The target is an HPt domain-containing protein from a Burkholderiaceae bacterium.

Target sequence: MSVLNTRRLDDLSKINPLLLEESLNAWIEQIKRLSQQIKATTATGELAQTYEALHSLLGVSSSAGAVALPQFIKTHVYPAVELGYWPEQAQWLENIESLSTSTVEAIKDYLSKSLPA

Starting minibinder: MSEEDRAEEAEELAELEDALDHLLDSAERALARPDVDPEVVFRFLSRLERQIRRSELSPEAKERLLARVERLRREARRVEREQAAAAQ

The two are predicted to dock like this:
Amino acid sequence: MSVLNTRRLDDLSKINPLLLEESLNAWIEQIKRLSQQIKATTATGELAQTYEALHSLLGVSSSAGAVALPQFIKTHVYPAVELGYWPEQAQWLENIESLSTSTVEAIKDYLSKSLPA
Amino acid sequence: MSEEDRAEEAEELAELEDALDHLLDSAERALARPDVDPEVVFRFLSRLERQIRRSELSPEAKERLLARVERLRREARRVEREQAAAAQ
Repeated sequence: MSVLNTRRLDDLSKINPLLLEESLNAWIEQIKRLSQQIKATTATGELAQTYEALHSLLGVSSSAGAVALPQFIKTHVYPAVELGYWPEQAQWLENIESLSTSTVEAIKDYLSKSLPA
Repeated sequence: MSEEDRAEEAEELAELEDALDHLLDSAERALARPDVDPEVVFRFLSRLERQIRRSELSPEAKERLLARVERLRREARRVEREQAAAAQ
């Protein structure tokens, strides 16, 4: 599964590359913040806040062109919560953190290679 | 339809089939839990069945996935009976 689909980003970069650069940088910060929030609220048992943060993370990462991270949330986390449980293993949190990190790095790579500095 | 379009469609269908298998895995794990609510599982499986039937997956893929749905329905009915017996 690809981490980032750049097709839409390439189209947007032709129209307004400075706005896209500003948006991608903002999305990087939001992804980092939401990933940290998910870890923190899960550790304190504030699972309603965890769910809201997961929803926000899915939306922000999707806006940036992420693929693997939204897909993981939709296929591995949301179905369990709908069925009445949170995955008991820390594994899903490690996956969120790993995919968030990979997504941020892919966005940074796009910024460095595909947009003027 | 170009050769590139057919290859892309085939990849999309393979990813859909894999995603549907993951959803069924989630239902299976839910049924392994002692606190599962079988009614929630029944509704989840019904929605998943409709998604499978409406999809563009091959008849062979649909048959396999629907067989998984039916096995999980039988398991959910067994769990429901066991929970009812325990409540007596």

Every structure and every effect on binding here is a computed prediction, with nothing measured.

The first mutant is H22I/R29E/A30G, all in binder helix 1. H22 rests against target H76, R29 grazes target Y85, and A30 sits on target L83 and Y85. The predicted result for binding is no net effect. I22 adds target T75 and E29 leans on Y85, but G30 gives up L83 and most of its Y85 contact, so gains and losses may cancel. The starting design remains the current lead.

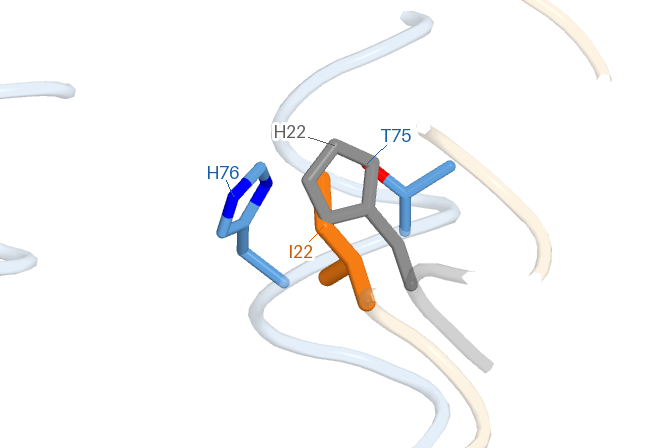
H22I beside target T75 and H76, with the old side chain gray, the new one orange and the target's residues blue. These views use one predicted model apiece and draw its polar contacts as dashes; a bond that most other predictions lack is treated as absent in the text.

Next is E8D/L23I/A30Y, also in helix 1. Binder E8 brushes target R7, L23 lies on target P79, and A30 meets target L83 and Y85. Following these replacements, the complex shows greatly impaired predicted binding. There is no reliable pose to inspect. A tyrosine may be too large for the alanine's space, but its effect can't be separated from the others.

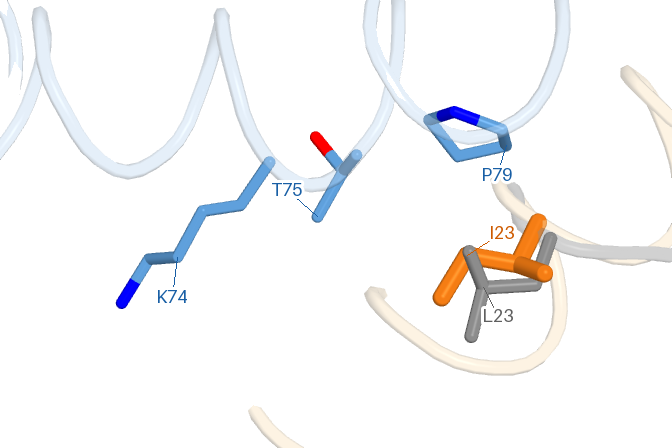
L23I laid onto the earlier design's pose, near target K74, T75 and P79.

H22F/R29H/F44M changes the binder's contact with target H76, its light touch on Y85, and the helix 2 phenylalanine that covers target P79, E82 and L83. The prediction flags a large affinity loss, and the binder can't be placed with confidence. Trading a flat ring for flexible methionine could weaken that patch, though either helix 1 replacement could also be responsible.

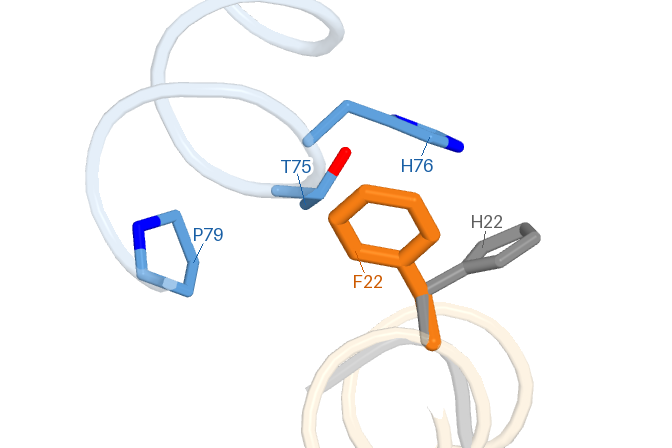
H22F superimposed on the earlier pose, with target T75, H76 and P79.

The binder is then changed by V40K/A61T. V40 in helix 2 contacts target L83, while A61 in helix 3 has no steady partner on the target. Predicted binding improves, and this becomes the current lead. K40 still lies against L83, as lysine's long hydrocarbon stem allows, and T61 stays out of the interface. The contacts don't explain the gain.

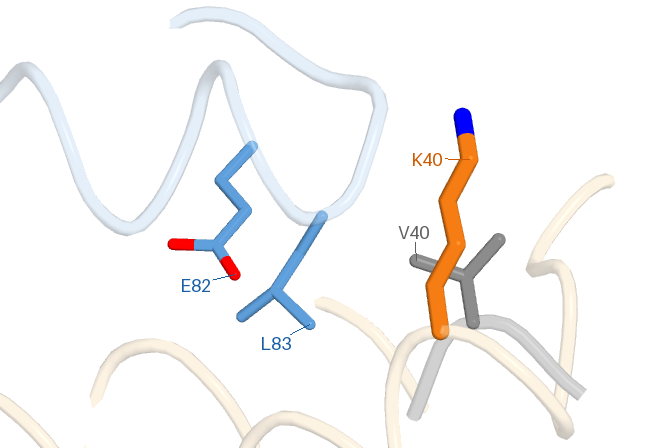
V40K next to target E82 and L83.

On that background comes E12R/R29E/A30G in helix 1. Binder E12 makes no lasting contact, R29 now rests on target Y85, and A30 touches target L83 and Y85. With these in place, the complex shows essentially unchanged modelled binding. R12 finds no partner, E29 keeps Y85, and G30 only skims it. Position 29 seems to accept either charge, but the mutant is not kept.

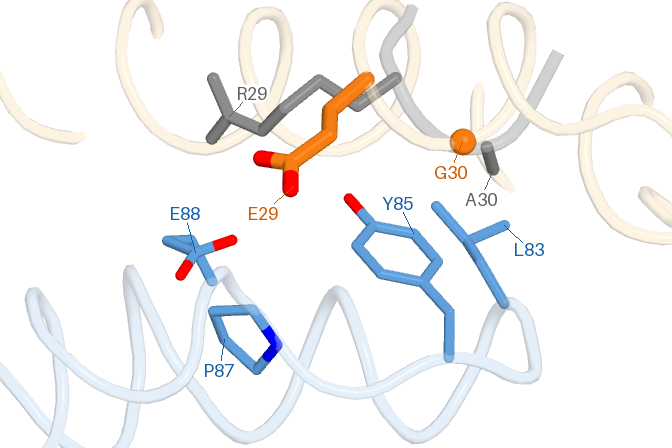
R29E and A30G with target L83, Y85, P87 and E88.

E11K/L23F reverses a helix 1 charge away from the interface and puts a ring where binder L23 meets target P79. The computed call is a probable no-op for affinity, so the current lead stands. K11 contacts nothing consistently, while F23 reaches target T75 as well as P79. Covering more surface here is apparently not enough to help.

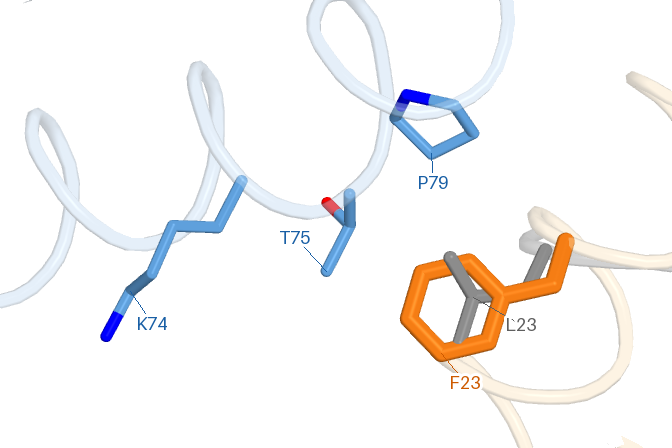
L23F alongside target K74, T75 and P79.

In E15L/S26Q/V41L, binder E15 starts out against target M1, S26 in helix 1 has a backbone hydrogen bond to target Y85, and V41 in helix 2 grazes target L83. What follows is a severe drop in predicted binding, with no dependable pose. A backbone bond doesn't itself require serine, so glutamine's longer polar side chain may fit poorly, but the other replacements remain suspects.

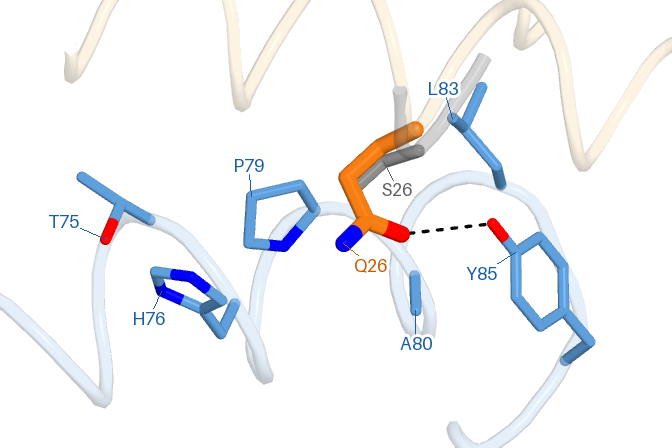
S26Q placed on the earlier pose, among target H76, P79, A80 and Y85.

L23K/A30G/D35E alters the binder's leucine on target P79, its alanine on target L83 and Y85, and a loop aspartate with no steady contact. After these replacements, the complex shows better predicted binding, and all three are carried forward. K23 lightly touches target K74, T75 and P79, G30 just reaches Y85, and binder H22 picks up T75. A30G has already appeared in two neutral mutants, which hints at K23 or E35, but nothing isolates either.

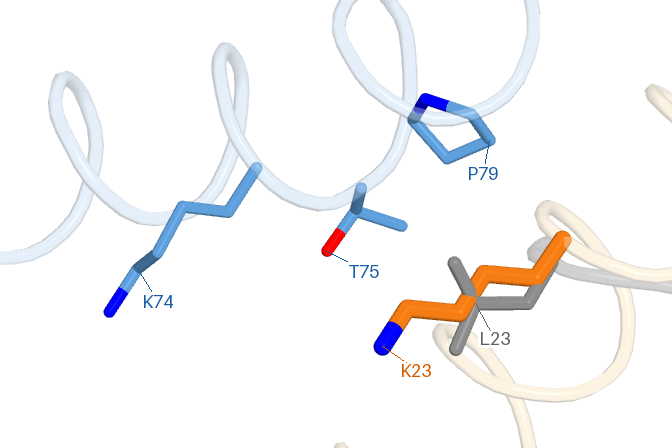
L23K near target K74, T75 and P79.

Now take A19V/S26Y/F44W. Binder A19 in helix 1 brushes target Q71 and T75, S26 touches target P79 and bonds through the backbone to Y85, and F44 covers target P79, E82 and L83. This is flagged as a large predicted affinity loss.

Locally it looks attractive. Y26 contacts target H76, P79 and A80 and hydrogen-bonds to the H76 backbone, W44 keeps its partners, and new hydrogen bonds reach target T75, Y85 and W86. However, V19 has no steady contact, binder E15 leaves target M1, and binder H22 loses its packing against T75 and H76. The bigger side chains may make their own contacts at the expense of the fit along helix 1.

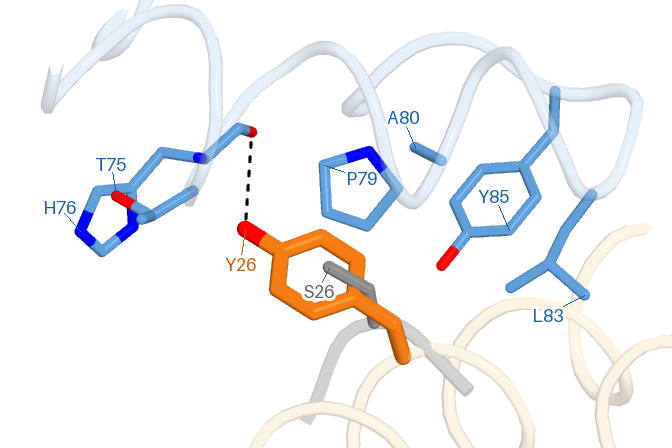
S26Y among target T75, H76, P79, A80, L83 and Y85.

The next mutant is E11R/H22I/S26I. Binder E11 is outside the interface, H22 lies on target T75 and H76, and S26 has its contact with target P79 and backbone bond to Y85. The predicted consequence is stronger binding, making this the current lead.

I26 keeps the backbone bond and nestles against target H76, P79, A80 and Y85. I22 retains the histidine's partners, and R11 stays clear. Binder K23 settles onto target T75, while K40 eases off target L83. My inference is that isoleucine fills a largely nonpolar hollow that serine left open, though the three replacements are not tested separately.

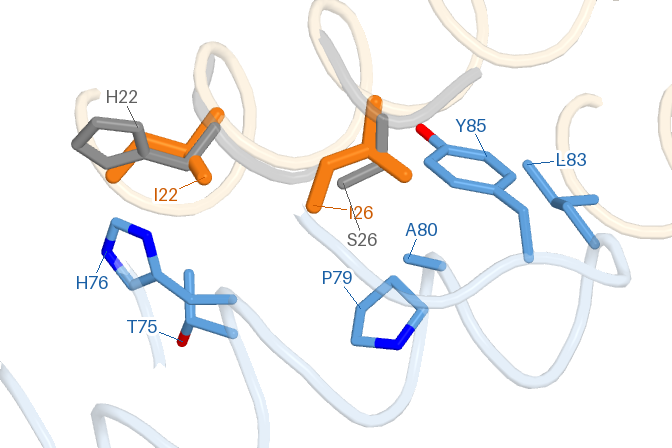
S26I and H22I against target T75, H76, P79, A80, L83 and Y85.

E15D/R29K preserves both charges, at binder positions that rest on target M1 and graze target Y85. Afterward, the complex shows about the same computed binding, and the current lead stays. D15 and K29 reproduce the old contacts, suggesting that exact side-chain shape matters little at these edges.

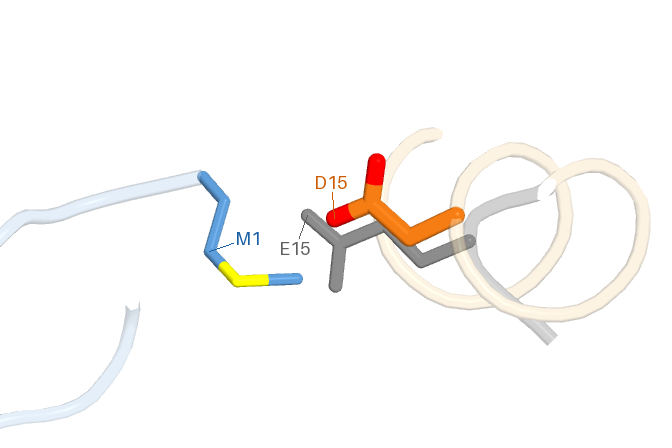
E15D beside target M1.

I22A/F44Y shrinks the binder residue on target T75 and H76 and adds a hydroxyl to the ring over target P79, E82 and L83. The prediction points to no real change in affinity, and neither is adopted. A22 barely reaches its neighbors, while Y44 holds P79 and L83 without E82. A large side chain at 22 therefore looks dispensable, unless the two effects offset each other.

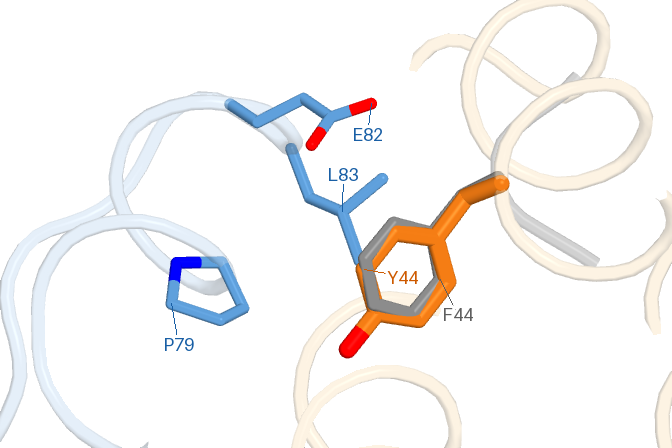
F44Y with target P79, E82 and L83.

Helix 1 is next changed by I26L/A27G. Binder I26 sits among target H76, P79, A80 and Y85, and A27 skims target L83. No net effect on binding is predicted, so the current lead is retained. L26 keeps H76, P79 and the backbone bond but no longer packs against A80 or Y85, and G27 still skims L83. Binder V41 gains L83 as K23 loosens from target T75. Either branched aliphatic residue seems workable at 26.

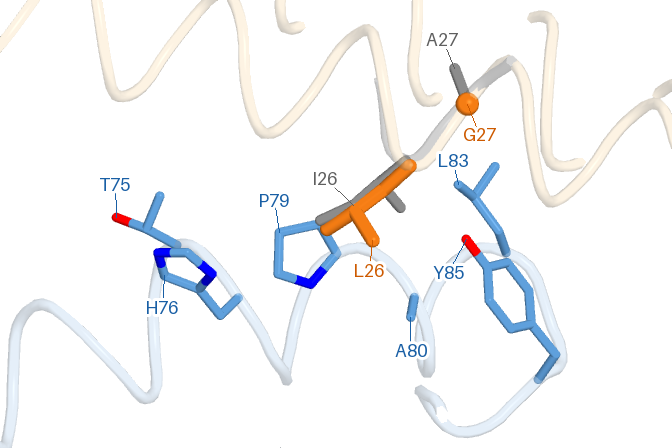
I26L and A27G near target H76, P79, A80, L83 and Y85.

E4P/A7G/D18E involves three helix 1 residues with no steady target contact. Following these replacements, modelled binding is about level, and they are not carried on. The new residues also stay off the target. Proline and glycine often destabilize helices, but this close to the binder's N-terminus any fraying may never reach the interface.

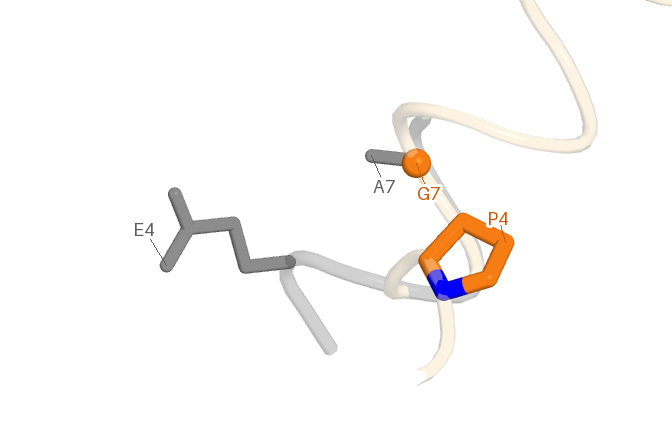
E4P and A7G, with the old binder laid onto the new pose and no target residue close enough to draw.

In R29N/R33Y/K40Y, binder R29 lightly touches target Y85, R33 in the loop lies against that same ring, and K40 brushes target E82 and L83. The computed flag is a major affinity loss, without a trustworthy pose. Three positive charges go at once, one of them near acidic E82. Altered electrostatics or poor accommodation of two tyrosines could be at work, but no single replacement can be blamed.

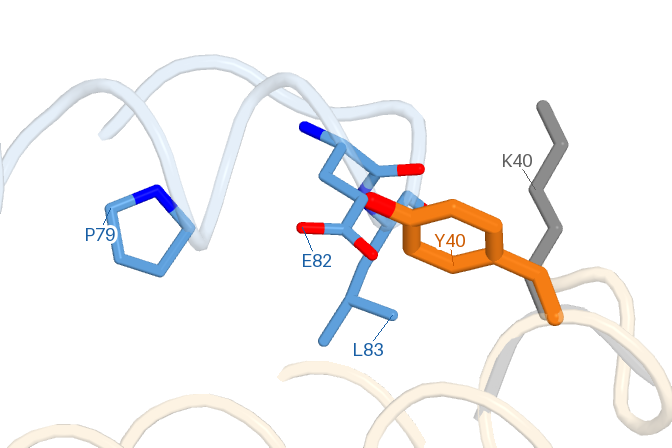
K40Y overlaid on the earlier pose, beside target P79, E82 and L83.

A19E/I22N/I26K makes three helix 1 positions polar. Binder A19 grazes target Q71 and T75, I22 rests on T75 and H76, and I26 occupies the hollow lined by target H76, P79, A80 and Y85. What follows is a steep fall in predicted binding.

E19 hydrogen-bonds to Q71, and N22 keeps both neighbors. K26 hydrogen-bonds to H76 but stops packing against A80 and Y85. Leucine gave up that same packing with no apparent cost, so the likelier problem is moving charged or polar groups out of water, a penalty the new bonds may not repay.

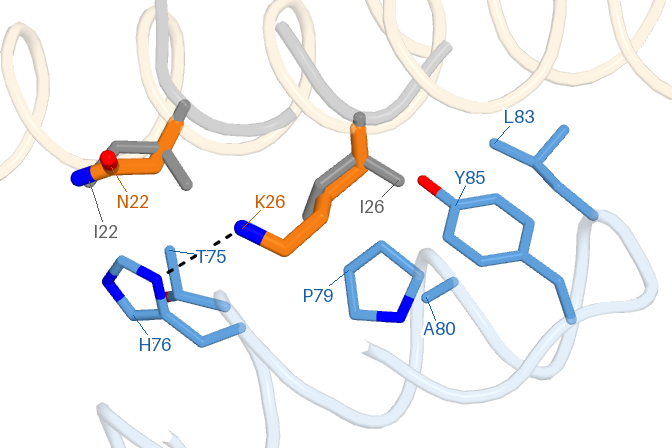
I26K and I22N among target T75, H76, P79, A80 and Y85.

I22L/R47L swaps the binder's isoleucine on target T75 and H76 for its isomer and replaces the helix 2 arginine that forms a salt bridge with target E82. The resulting complex shows much weaker predicted binding. L22 keeps both contacts, L47 has no steady partner, and binder E15 comes off target M1. Since position 22 has tolerated even alanine, the missing salt bridge is the more plausible cause.

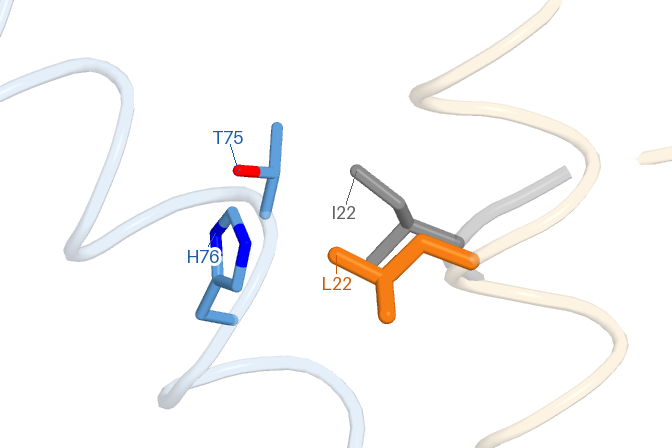
I22L next to target T75 and H76.

E15W/A27K enlarges the binder residues that lie on target M1 and just touch target L83. The prediction signals a large loss of affinity. W15 keeps M1, while K27 forms a salt bridge with target E82, hydrogen-bonds to the P79 backbone and presses on L83. But the pose shifts: binder K23 and F44 lose their packing on P79, and I26 loses its packing on Y85. A long side chain at 27 may push the binder out of its seat.

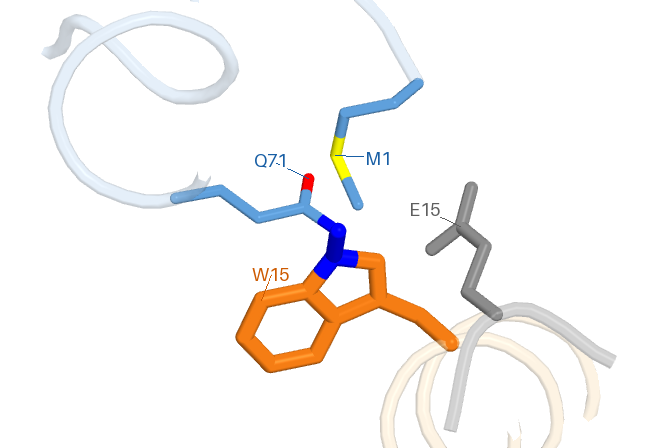
E15W with target M1 and Q71.

The binder is changed by E15D/K23Y, where E15 contacts target M1 and K23 lies across target T75 and P79. Predicted binding is impaired. Y23 keeps both partners, but D15 only grazes M1 and binder I22 loses T75. E15D was part of a neutral mutant earlier, so suspicion falls on tyrosine disturbing its neighbor. Phenylalanine was tolerated at 23 in an earlier background, so this is no general rule against rings.

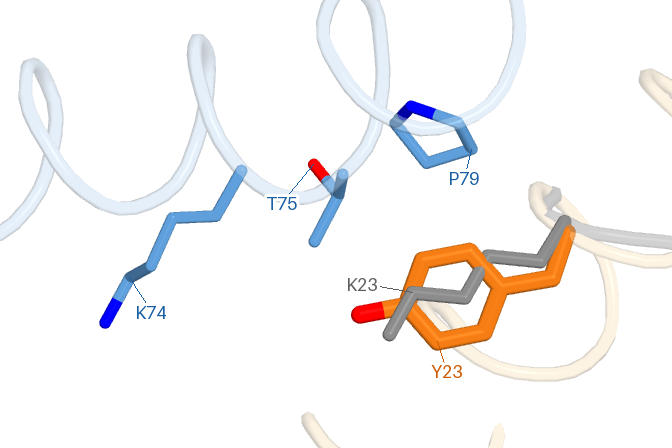
K23Y beside target K74, T75 and P79.

The best design overall combines V40K/A61T, L23K/A30G/D35E and E11R/H22I/S26I. It is predicted to bind far better than the start, with a confidently modelled interface.

Final sequence: MSEEDRAEEARELAELEDALDIKLDIAERGLARPEVDPEKVFRFLSRLERQIRRSELSPETKERLLARVERLRREARRVEREQAAAAQ

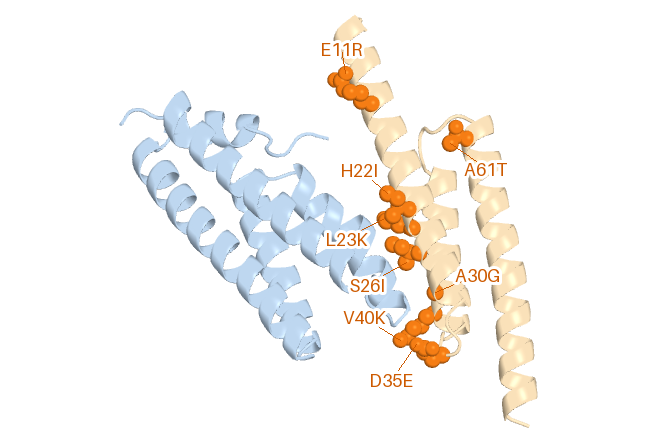
The whole final complex, with the target pale blue, the binder pale orange and side chains that differ from the start as orange spheres.

The predictions favor a binder that covers the target's helical surface from T75 to L83 and the adjoining loop residue Y85. At binder position 26 they favor isoleucine or leucine against target H76 and P79, with the backbone hydrogen bond to Y85 intact. From helix 2, they favor phenylalanine or tyrosine at 44 over target P79 and L83, and arginine at 47 paired with target E82.

Around that core, the best design has K23 across target T75 and P79, I22 on T75 and H76, R33 against Y85, E15 on M1 and K40 near E82 and L83. Most of these assignments rest on combined replacements. Binder positions 22 and 29 accept several side chains, and glycine is tolerated at 27 and 30.

The predictions disfavor mutants that put a long polar or bulky aromatic residue at 26, put lysine in place of the small residue at 27, remove R47, or strip the positive charges from 29, 33 and 40 together. Several mutants gain hydrogen bonds, one even a salt bridge, and are still predicted to bind far worse, so judge each new contact by what happens to the packing around it.